# Side-chain replacements in a nanobody against a streptococcal DUF1934 domain-containing protein

The target is a DUF1934 domain-containing protein from Streptococcus.

Target sequence: MQIHLRNEIDLDGQREVIDQTHPVDVTEKNGFSYFIFVNEEKERVVIKCNDQELIMTRFSSPKSVLRFHREVQALVTIPTPMGIQHFMTKTSKFIFDKTNHSIKLDYVLKQPDSESQNIFAKYQLELTWF

Starting nanobody: QVQLQESGGGLVQAGGSLRLSCAASGSIVSKSLATWYRQAPGKQREWVATMYTSGLTLYASSVEGRFTLSRDNAKNTVYLQMNSLKPEDTAVYYCNLLYPEREYWGQGTQVTVSS

The two are predicted to dock like this:
Amino acid sequence: MQIHLRNEIDLDGQREVIDQTHPVDVTEKNGFSYFIFVNEEKERVVIKCNDQELIMTRFSSPKSVLRFHREVQALVTIPTPMGIQHFMTKTSKFIFDKTNHSIKLDYVLKQPDSESQNIFAKYQLELTWF
Amino acid sequence: QVQLQESGGGLVQAGGSLRLSCAASGSIVSKSLATWYRQAPGKQREWVATMYTSGLTLYASSVEGRFTLSRDNAKNTVYLQMNSLKPEDTAVYYCNLLYPEREYWGQGTQVTVSS
Repeated sequence: MQIHLRNEIDLDGQREVIDQTHPVDVTEKNGFSYFIFVNEEKERVVIKCNDQELIMTRFSSPKSVLRFHREVQALVTIPTPMGIQHFMTKTSKFIFDKTNHSIKLDYVLKQPDSESQNIFAKYQLELTWF
Repeated sequence: QVQLQESGGGLVQAGGSLRLSCAASGSIVSKSLATWYRQAPGKQREWVATMYTSGLTLYASSVEGRFTLSRDNAKNTVYLQMNSLKPEDTAVYYCNLLYPEREYWGQGTQVTVSS
């Protein structure tokens, strides 16, 4: 089974596309779907999702954790050379279609503080598995 | 609690062979993504091979054709057969099992390849 990951990134009008395909193990447990694979950096990746939320964990040292939720902003934890950085996702489209084997997320990444309105980038993420 | 025990390391001459074993204390091997990493002194940890639950196996280019990753689900054990060993294969080898939400590591086994 394969997972195709496509993320279209809009940075101040500059569009970039990440387009990757990997072998994947797909399993279901306790109402969640799990997509488990090794990325191009040879790190283990787990995507855990249902129709309300998606959590992508990259098992680096330390871990990278991206959270997305249909209705609320969700925490992102990313290790950088300057330490662990925290952001929030605000998700405007969240579609989990198990029948057609697709997940579609439209989201923005922003500062975690409630006084900030700054958006770093706009993203359109599509996952398909076959 | 699942624990992993690696074994099969040791000292070997260049061109020789070793088989590493990674035995799990619970019945999780058939359901886990299995990965071997290695780390030489003063170097970053390096990916060696991964086996998916389907049996599909991927190898680092530096070991492809020389190393074979396999498993025995009845014994809850993952194996790394290492043939045509080179001095640059000298490292501590670590087994990792990823079982949906949990990862398990062994403590490592030393492989030393003399010239």

Residues are numbered sequentially along each chain as shown. None of these nanobodies was made or assayed: the structures, and every effect on binding reported here, are computed predictions.

Round 1. The first replacement was L33V, in CDR1 of the nanobody. In the starting design, which served as the first reference, L33 lay against I36, a strand residue of the target. Predicted affinity was much lower with valine, and the reference was kept. The model gave no reliable placement for the variant, so the contacts of V33 cannot be described. Valine is also hydrophobic but smaller, and the likely reason is that it filled less of the space beside I36.

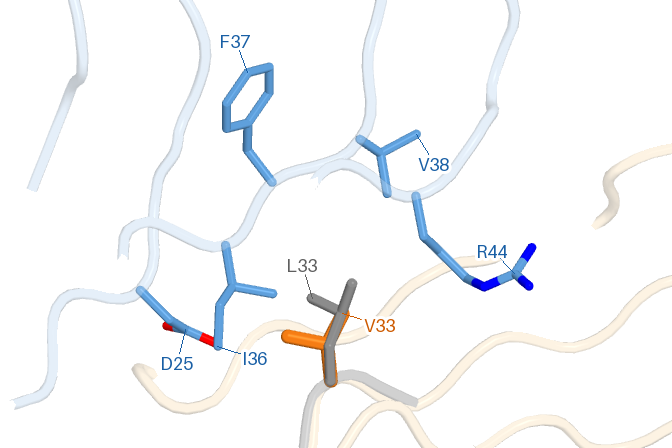
Close-up of L33V, laid onto the pose of the earlier design, with the old side chain in gray, the new one in orange and target residues D25, I36, F37, V38 and R44 in blue. In every panel, a dashed line is a polar contact in that particular model; only those that persist from model to model count as bonds in the text.

Round 2. Three replacements were made together: T50S and Y52I in CDR2, and Y99D in CDR3. T50 sat against target V38. Y52 reached further, with its side chain hydrogen-bonded to the backbone of P23 and V38 and its ring resting on P23, V24, D25 and F37. Y99 made only slight contact with K29. The triple variant was predicted to bind far more weakly, and the reference did not change. Its pose was too uncertain to read new contacts from. Isoleucine has no hydroxyl and cannot form side-chain hydrogen bonds as tyrosine does, which may have contributed, but the round does not separate the three changes.

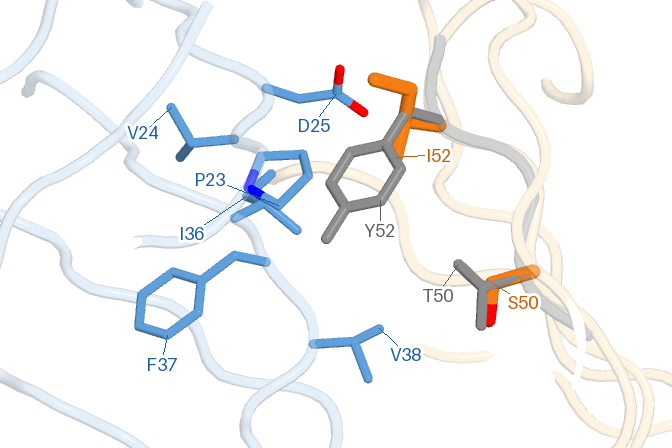
Close-up of Y52I and T50S, laid onto the pose of the earlier design, with target residues P23, V24, D25, I36, F37 and V38.

Round 3. L98N changed a CDR3 leucine that was in contact with four target residues: I36, R44, V46 and F59. The replacement was predicted to be strongly deleterious, so the reference stayed in place. No dependable pose was obtained for N98. The probable cause is polarity: asparagine is a poor substitute for leucine among side chains as hydrophobic as I36, V46 and F59.

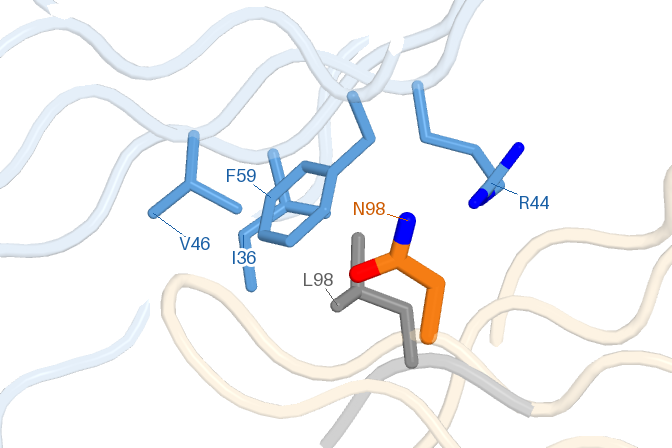
Close-up of L98N, laid onto the pose of the earlier design, with target residues I36, R44, V46 and F59.

Round 4. L56Q was made in CDR2, where L56 touched P23, a strand residue of the target. The modelled interaction became stronger, and the variant carrying Q56 became the new reference. Q56 still lay against P23, so the listed contacts do not account for the gain. One possible reason is that this position favors a side chain with some polar character over a purely aliphatic one.

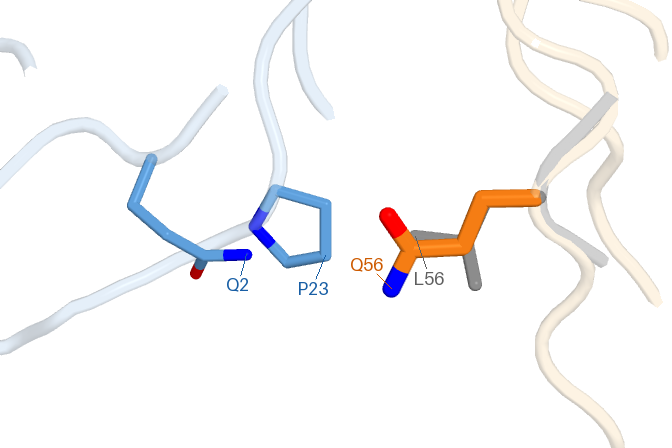
Close-up of L56Q, with target residues Q2 and P23.

Round 5. T53S, also in CDR2, was added to the reference with Q56. T53 hydrogen-bonded to target D25, partly through its own backbone, and its side chain also rested on that residue. Predicted affinity was higher with serine, and S53 was carried forward. The hydrogen bonds to D25 remained, while the additional side-chain packing was no longer seen. The contacts therefore show what was preserved but not why the prediction improved; the smaller size of serine may have suited the site.

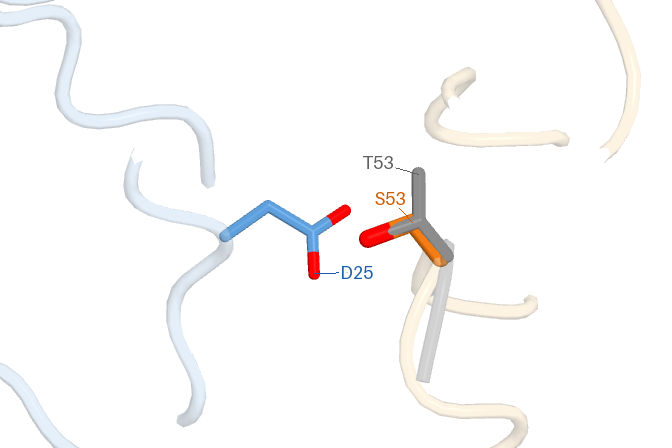
Close-up of T53S, with target residue D25.

Round 6. Three replacements were tried together: S53R and Q56W in CDR2, and N96D in CDR3. In the reference, S53 hydrogen-bonded to D25, Q56 touched P23, and N96 both hydrogen-bonded to and lay against R44 of the target. The combination was predicted to bind far more weakly, and the reference was retained. Several individual contacts nevertheless looked favorable. R53 kept its backbone hydrogen bond to D25, rested on that residue and gained a hydrogen bond to T27; W56 stayed against P23; and D96 formed a salt bridge with R44. Elsewhere, framework residue Y37 lost its hydrogen bond to the backbone of K42, and W105 lost its contact with R44. Those losses may have contributed, but the responsible replacement cannot be identified.

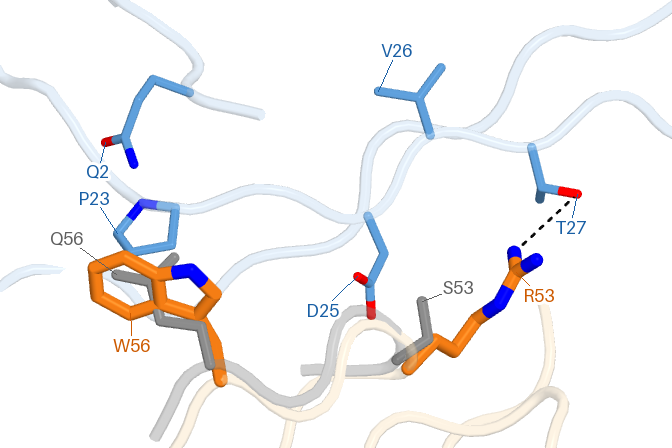
Close-up of S53R and Q56W, with target residues Q2, P23, D25, V26 and T27.

Round 7. L33W returned to the CDR1 leucine that touched I36, this time introducing a large aromatic side chain. Predicted affinity fell sharply, and L33 was kept in the reference. W33 had no trustworthy placement. Tryptophan is much bulkier than leucine, and the likely problem is a lack of room for it at this position.

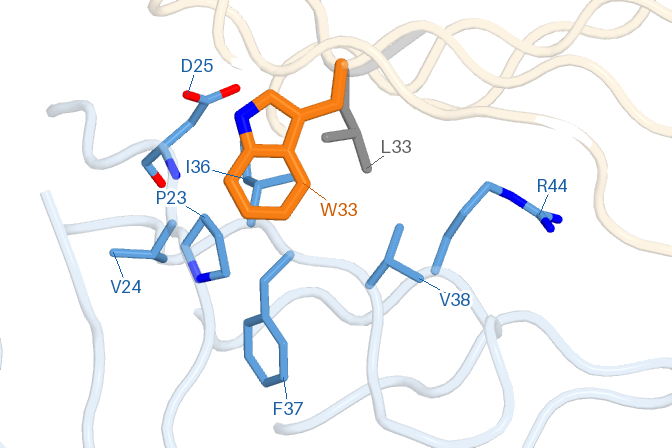
Close-up of L33W, laid onto the pose of the earlier design, with target residues P23, V24, D25, I36, F37, V38 and R44.

Round 8. S53D exchanged the CDR2 serine that hydrogen-bonded to target D25 for an acidic residue. The change was predicted to be highly deleterious, leaving the reference as it was. The new contacts could not be determined with confidence. Charge offers a plausible explanation: aspartate at position 53 would place a second negative group near D25.

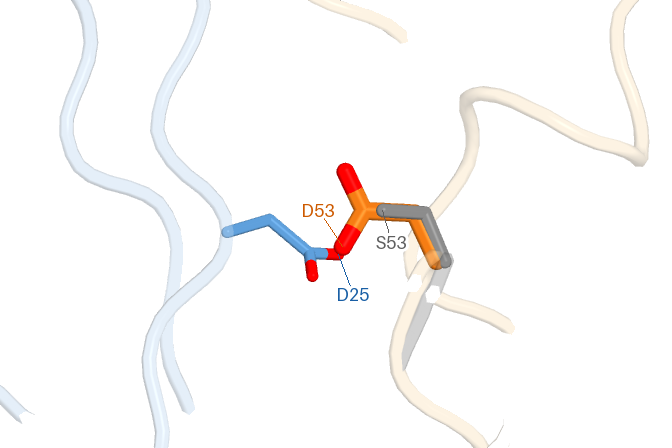
Close-up of S53D, laid onto the pose of the earlier design, with target residue D25.

Round 9. L33W was tried again, now together with Y52F and Q56M in CDR2. L33 touched I36, and Q56 touched P23. The side chain of Y52 hydrogen-bonded to the backbone of P23 and V38, while its ring covered P23, V24, D25 and F37. The modelled interaction was much weaker, and none of the three replacements was adopted. The pose was again unreliable. L33W had already been strongly unfavorable alone, so it probably contributed here; Y52F also removes the tyrosine hydroxyl, but its separate effect, like that of Q56M, remains unknown.

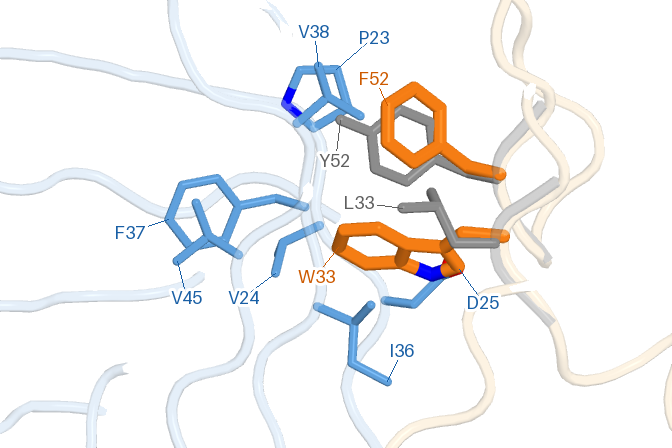
Close-up of L33W and Y52F, laid onto the pose of the earlier design, with target residues P23, V24, D25, I36, F37, V38 and V45.

Round 10. This combination comprised S32H in CDR1 with T50I and Y52E in CDR2. S32 was only in marginal contact with D25, T50 lay against V38, and Y52 made its hydrogen bonds to the backbone of P23 and V38 along with its broad contact surface. The variant was predicted to bind far more weakly, and the reference was unchanged. No firm contacts could be assigned to the new residues. Glutamate lacks an aromatic ring and brings a negative charge to a residue that had touched D25, a possible cause, though the data do not isolate it.

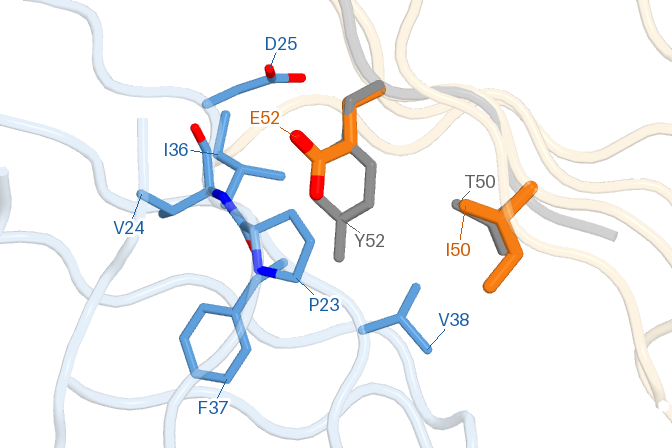
Close-up of Y52E and T50I, laid onto the pose of the earlier design, with target residues P23, V24, D25, I36, F37 and V38.

Round 11. L33F placed a different aromatic residue at the CDR1 position whose leucine touched I36. Predicted affinity was lower, and leucine remained in the reference. Here the pose could be read: F33 contacted I36, F37, V38 and R44, more target residues than L33 had. In exchange, Y37 lost its hydrogen bond to the backbone of K42, L98 lost its contact with I36, and W105 lost its contact with R44. The larger ring probably gained its own contacts at the expense of neighboring ones.

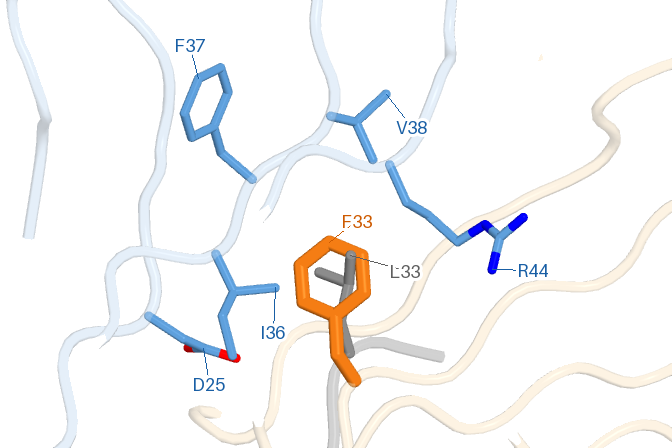
Close-up of L33F, with target residues D25, I36, F37, V38 and R44.

Round 12. Q56V replaced the CDR2 glutamine, which rested on P23, with a smaller hydrophobic residue. It was predicted to be deleterious, and Q56 was kept. V56 still touched P23, while W105 no longer contacted R44. Loss of polar character at position 56 is a possible reason, since the direct contact with P23 survived.

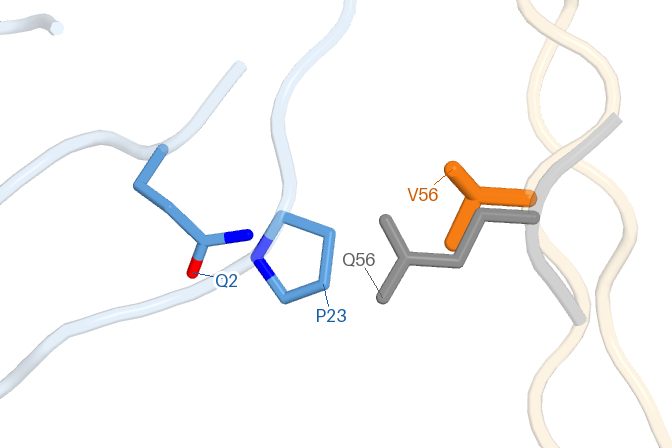
Close-up of Q56V, with target residues Q2 and P23.

Round 13. Three replacements were combined: V29S in CDR1, and E101D and R102D in CDR3. V29 and R102 had no stable contact with the target. E101 hydrogen-bonded to Y34, lay against Y34 and K48, and formed a salt bridge with K48. The triple variant was predicted to bind more tightly, and all three changes entered the new reference. D101 retained the salt bridge with K48 and touched Y34 and V46, but the hydrogen bond to Y34 was gone. Y37 also lost its hydrogen bond to the backbone of K42, and W105 its contact with R44. These contacts do not explain the gain. Replacing arginine with aspartate makes the nanobody more negative, which may suit a target site containing K29, K42, R44 and K48, but no single replacement can be credited.

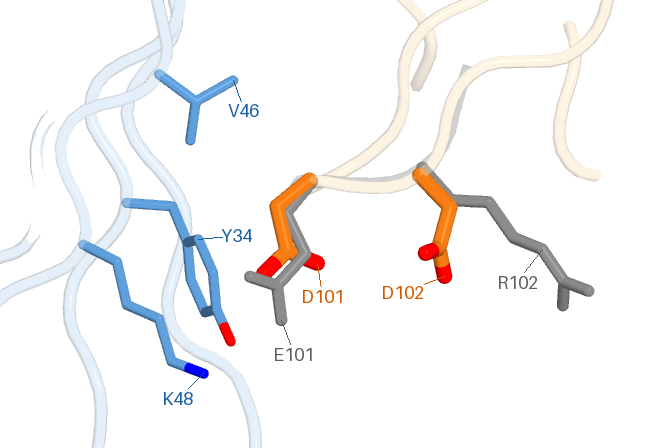
Close-up of E101D and R102D, with target residues Y34, V46 and K48.

Round 14. Q56Y tested an aromatic residue at the CDR2 position where glutamine touched P23. The replacement was predicted to be neutral, and the reference kept Q56. Y56 also lay against P23. Tyrosine combines a ring with a polar hydroxyl, which may be why it was tolerated.

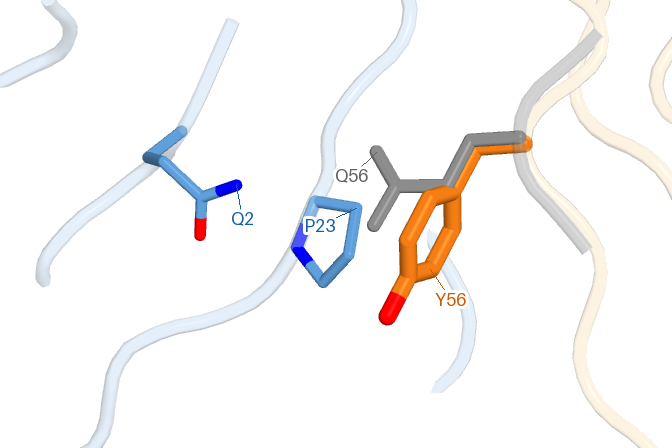
Close-up of Q56Y, with target residues Q2 and P23.

Round 15. S54H altered a CDR2 serine that had only slight contact with D25. Predicted affinity was essentially unchanged, so S54 remained. H54 nevertheless formed hydrogen bonds to D25, one of them through its backbone. The added bonds brought no predicted gain, and the contacts do not show what offset them.

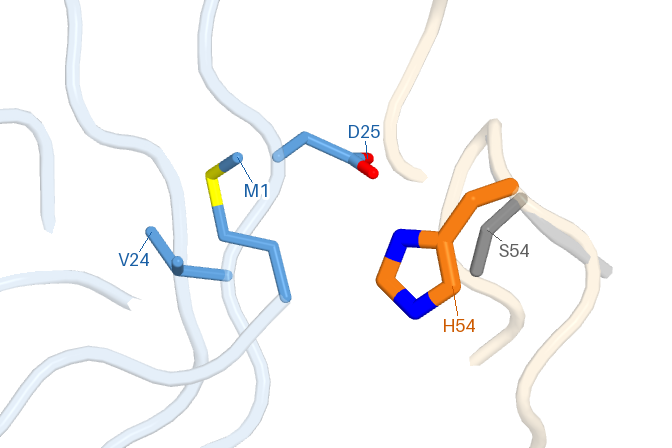
Close-up of S54H, with target residues M1, V24 and D25.

Round 16. T50V and Y52P in CDR2 were combined with Y99F in CDR3. T50 touched V38; Y52 held the backbone of P23 and V38 through hydrogen bonds and lay across P23, V24, D25 and F37; and Y99 now rested on T27. The combination was predicted to be strongly deleterious, and the reference was not altered. Its pose could not be placed with confidence. Proline has neither the ring nor the hydroxyl of tyrosine, a likely disadvantage at position 52, although the other two changes may also have mattered.

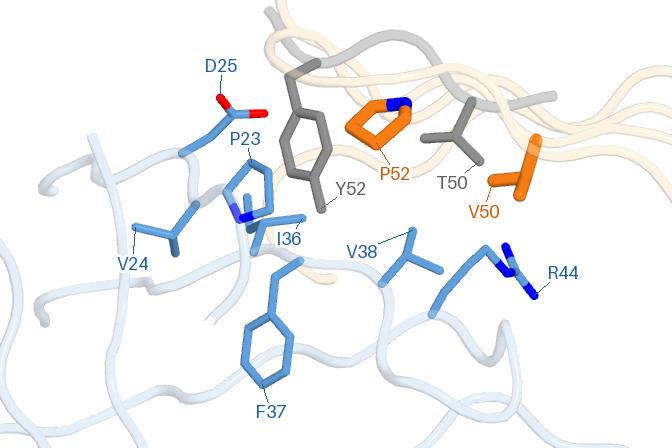
Close-up of Y52P and T50V, laid onto the pose of the earlier design, with target residues P23, V24, D25, I36, F37, V38 and R44.

Round 17. S54G removed the side chain of the CDR2 serine that lay at the margin of D25. The modelled interaction was about as strong as before, and the reference stayed the same. G54 kept the same slight contact with D25, consistent with the serine side chain contributing little.

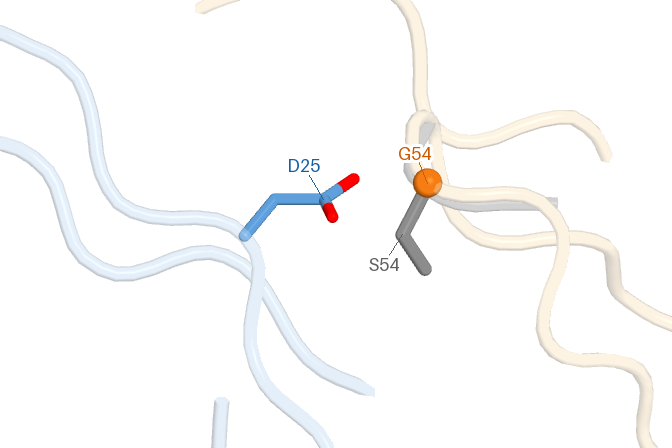
Close-up of S54G, with target residue D25.

The best design overall was the reference established in round 13, which carries V29S, T53S, L56Q, E101D and R102D. Its predicted affinity was far higher than that of the starting nanobody.

Final nanobody: QVQLQESGGGLVQAGGSLRLSCAASGSISSKSLATWYRQAPGKQREWVATMYSSGQTLYASSVEGRFTLSRDNAKNTVYLQMNSLKPEDTAVYYCNLLYPDDEYWGQGTQVTVSS

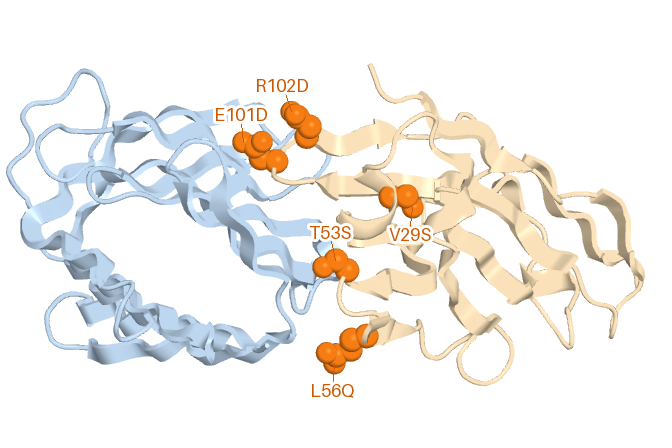
The whole final complex, with the target in pale blue, the nanobody in pale orange and the side chains that differ from the start shown as orange spheres.

## What this target favors in a binder

The predictions favor hydrophobic side chains of the right size at the center of the site. Leucine at position 33 was preferred to valine, phenylalanine and tryptophan, so both lost and added bulk appear unfavorable there. Leucine at 98, set among I36, R44, V46 and F59, also appears important; asparagine was the only alternative tried.

Along P23, V24 and D25, tyrosine at 52 supplies both a ring and side-chain hydrogen bonds to the target backbone. Every variant that changed it was much weaker, but always alongside other changes, so its importance is likely rather than isolated. The same caution applies to T50 and Y99. At 53, a small hydroxyl residue is favored, with serine ahead of threonine; aspartate, facing D25, is best avoided. Position 56 favors glutamine, with tyrosine about equal, over leucine or valine. Position 54 is permissive, at least for histidine and glycine.

Toward the basic residues, an acidic side chain at 101 can pair with K48, and E103 pairs with R44. Aspartate at 101 belonged to a favorable combination, so its own advantage over glutamate is unproven. Y37 and N96 also contact R44; Y37 was never varied, and N96D was tried only within an unfavorable combination. Overall, the predictions favor keeping this framework of contacts, matching charge to the basic residues, and avoiding polar substitution at 98, altered bulk at 33 and added acid beside D25.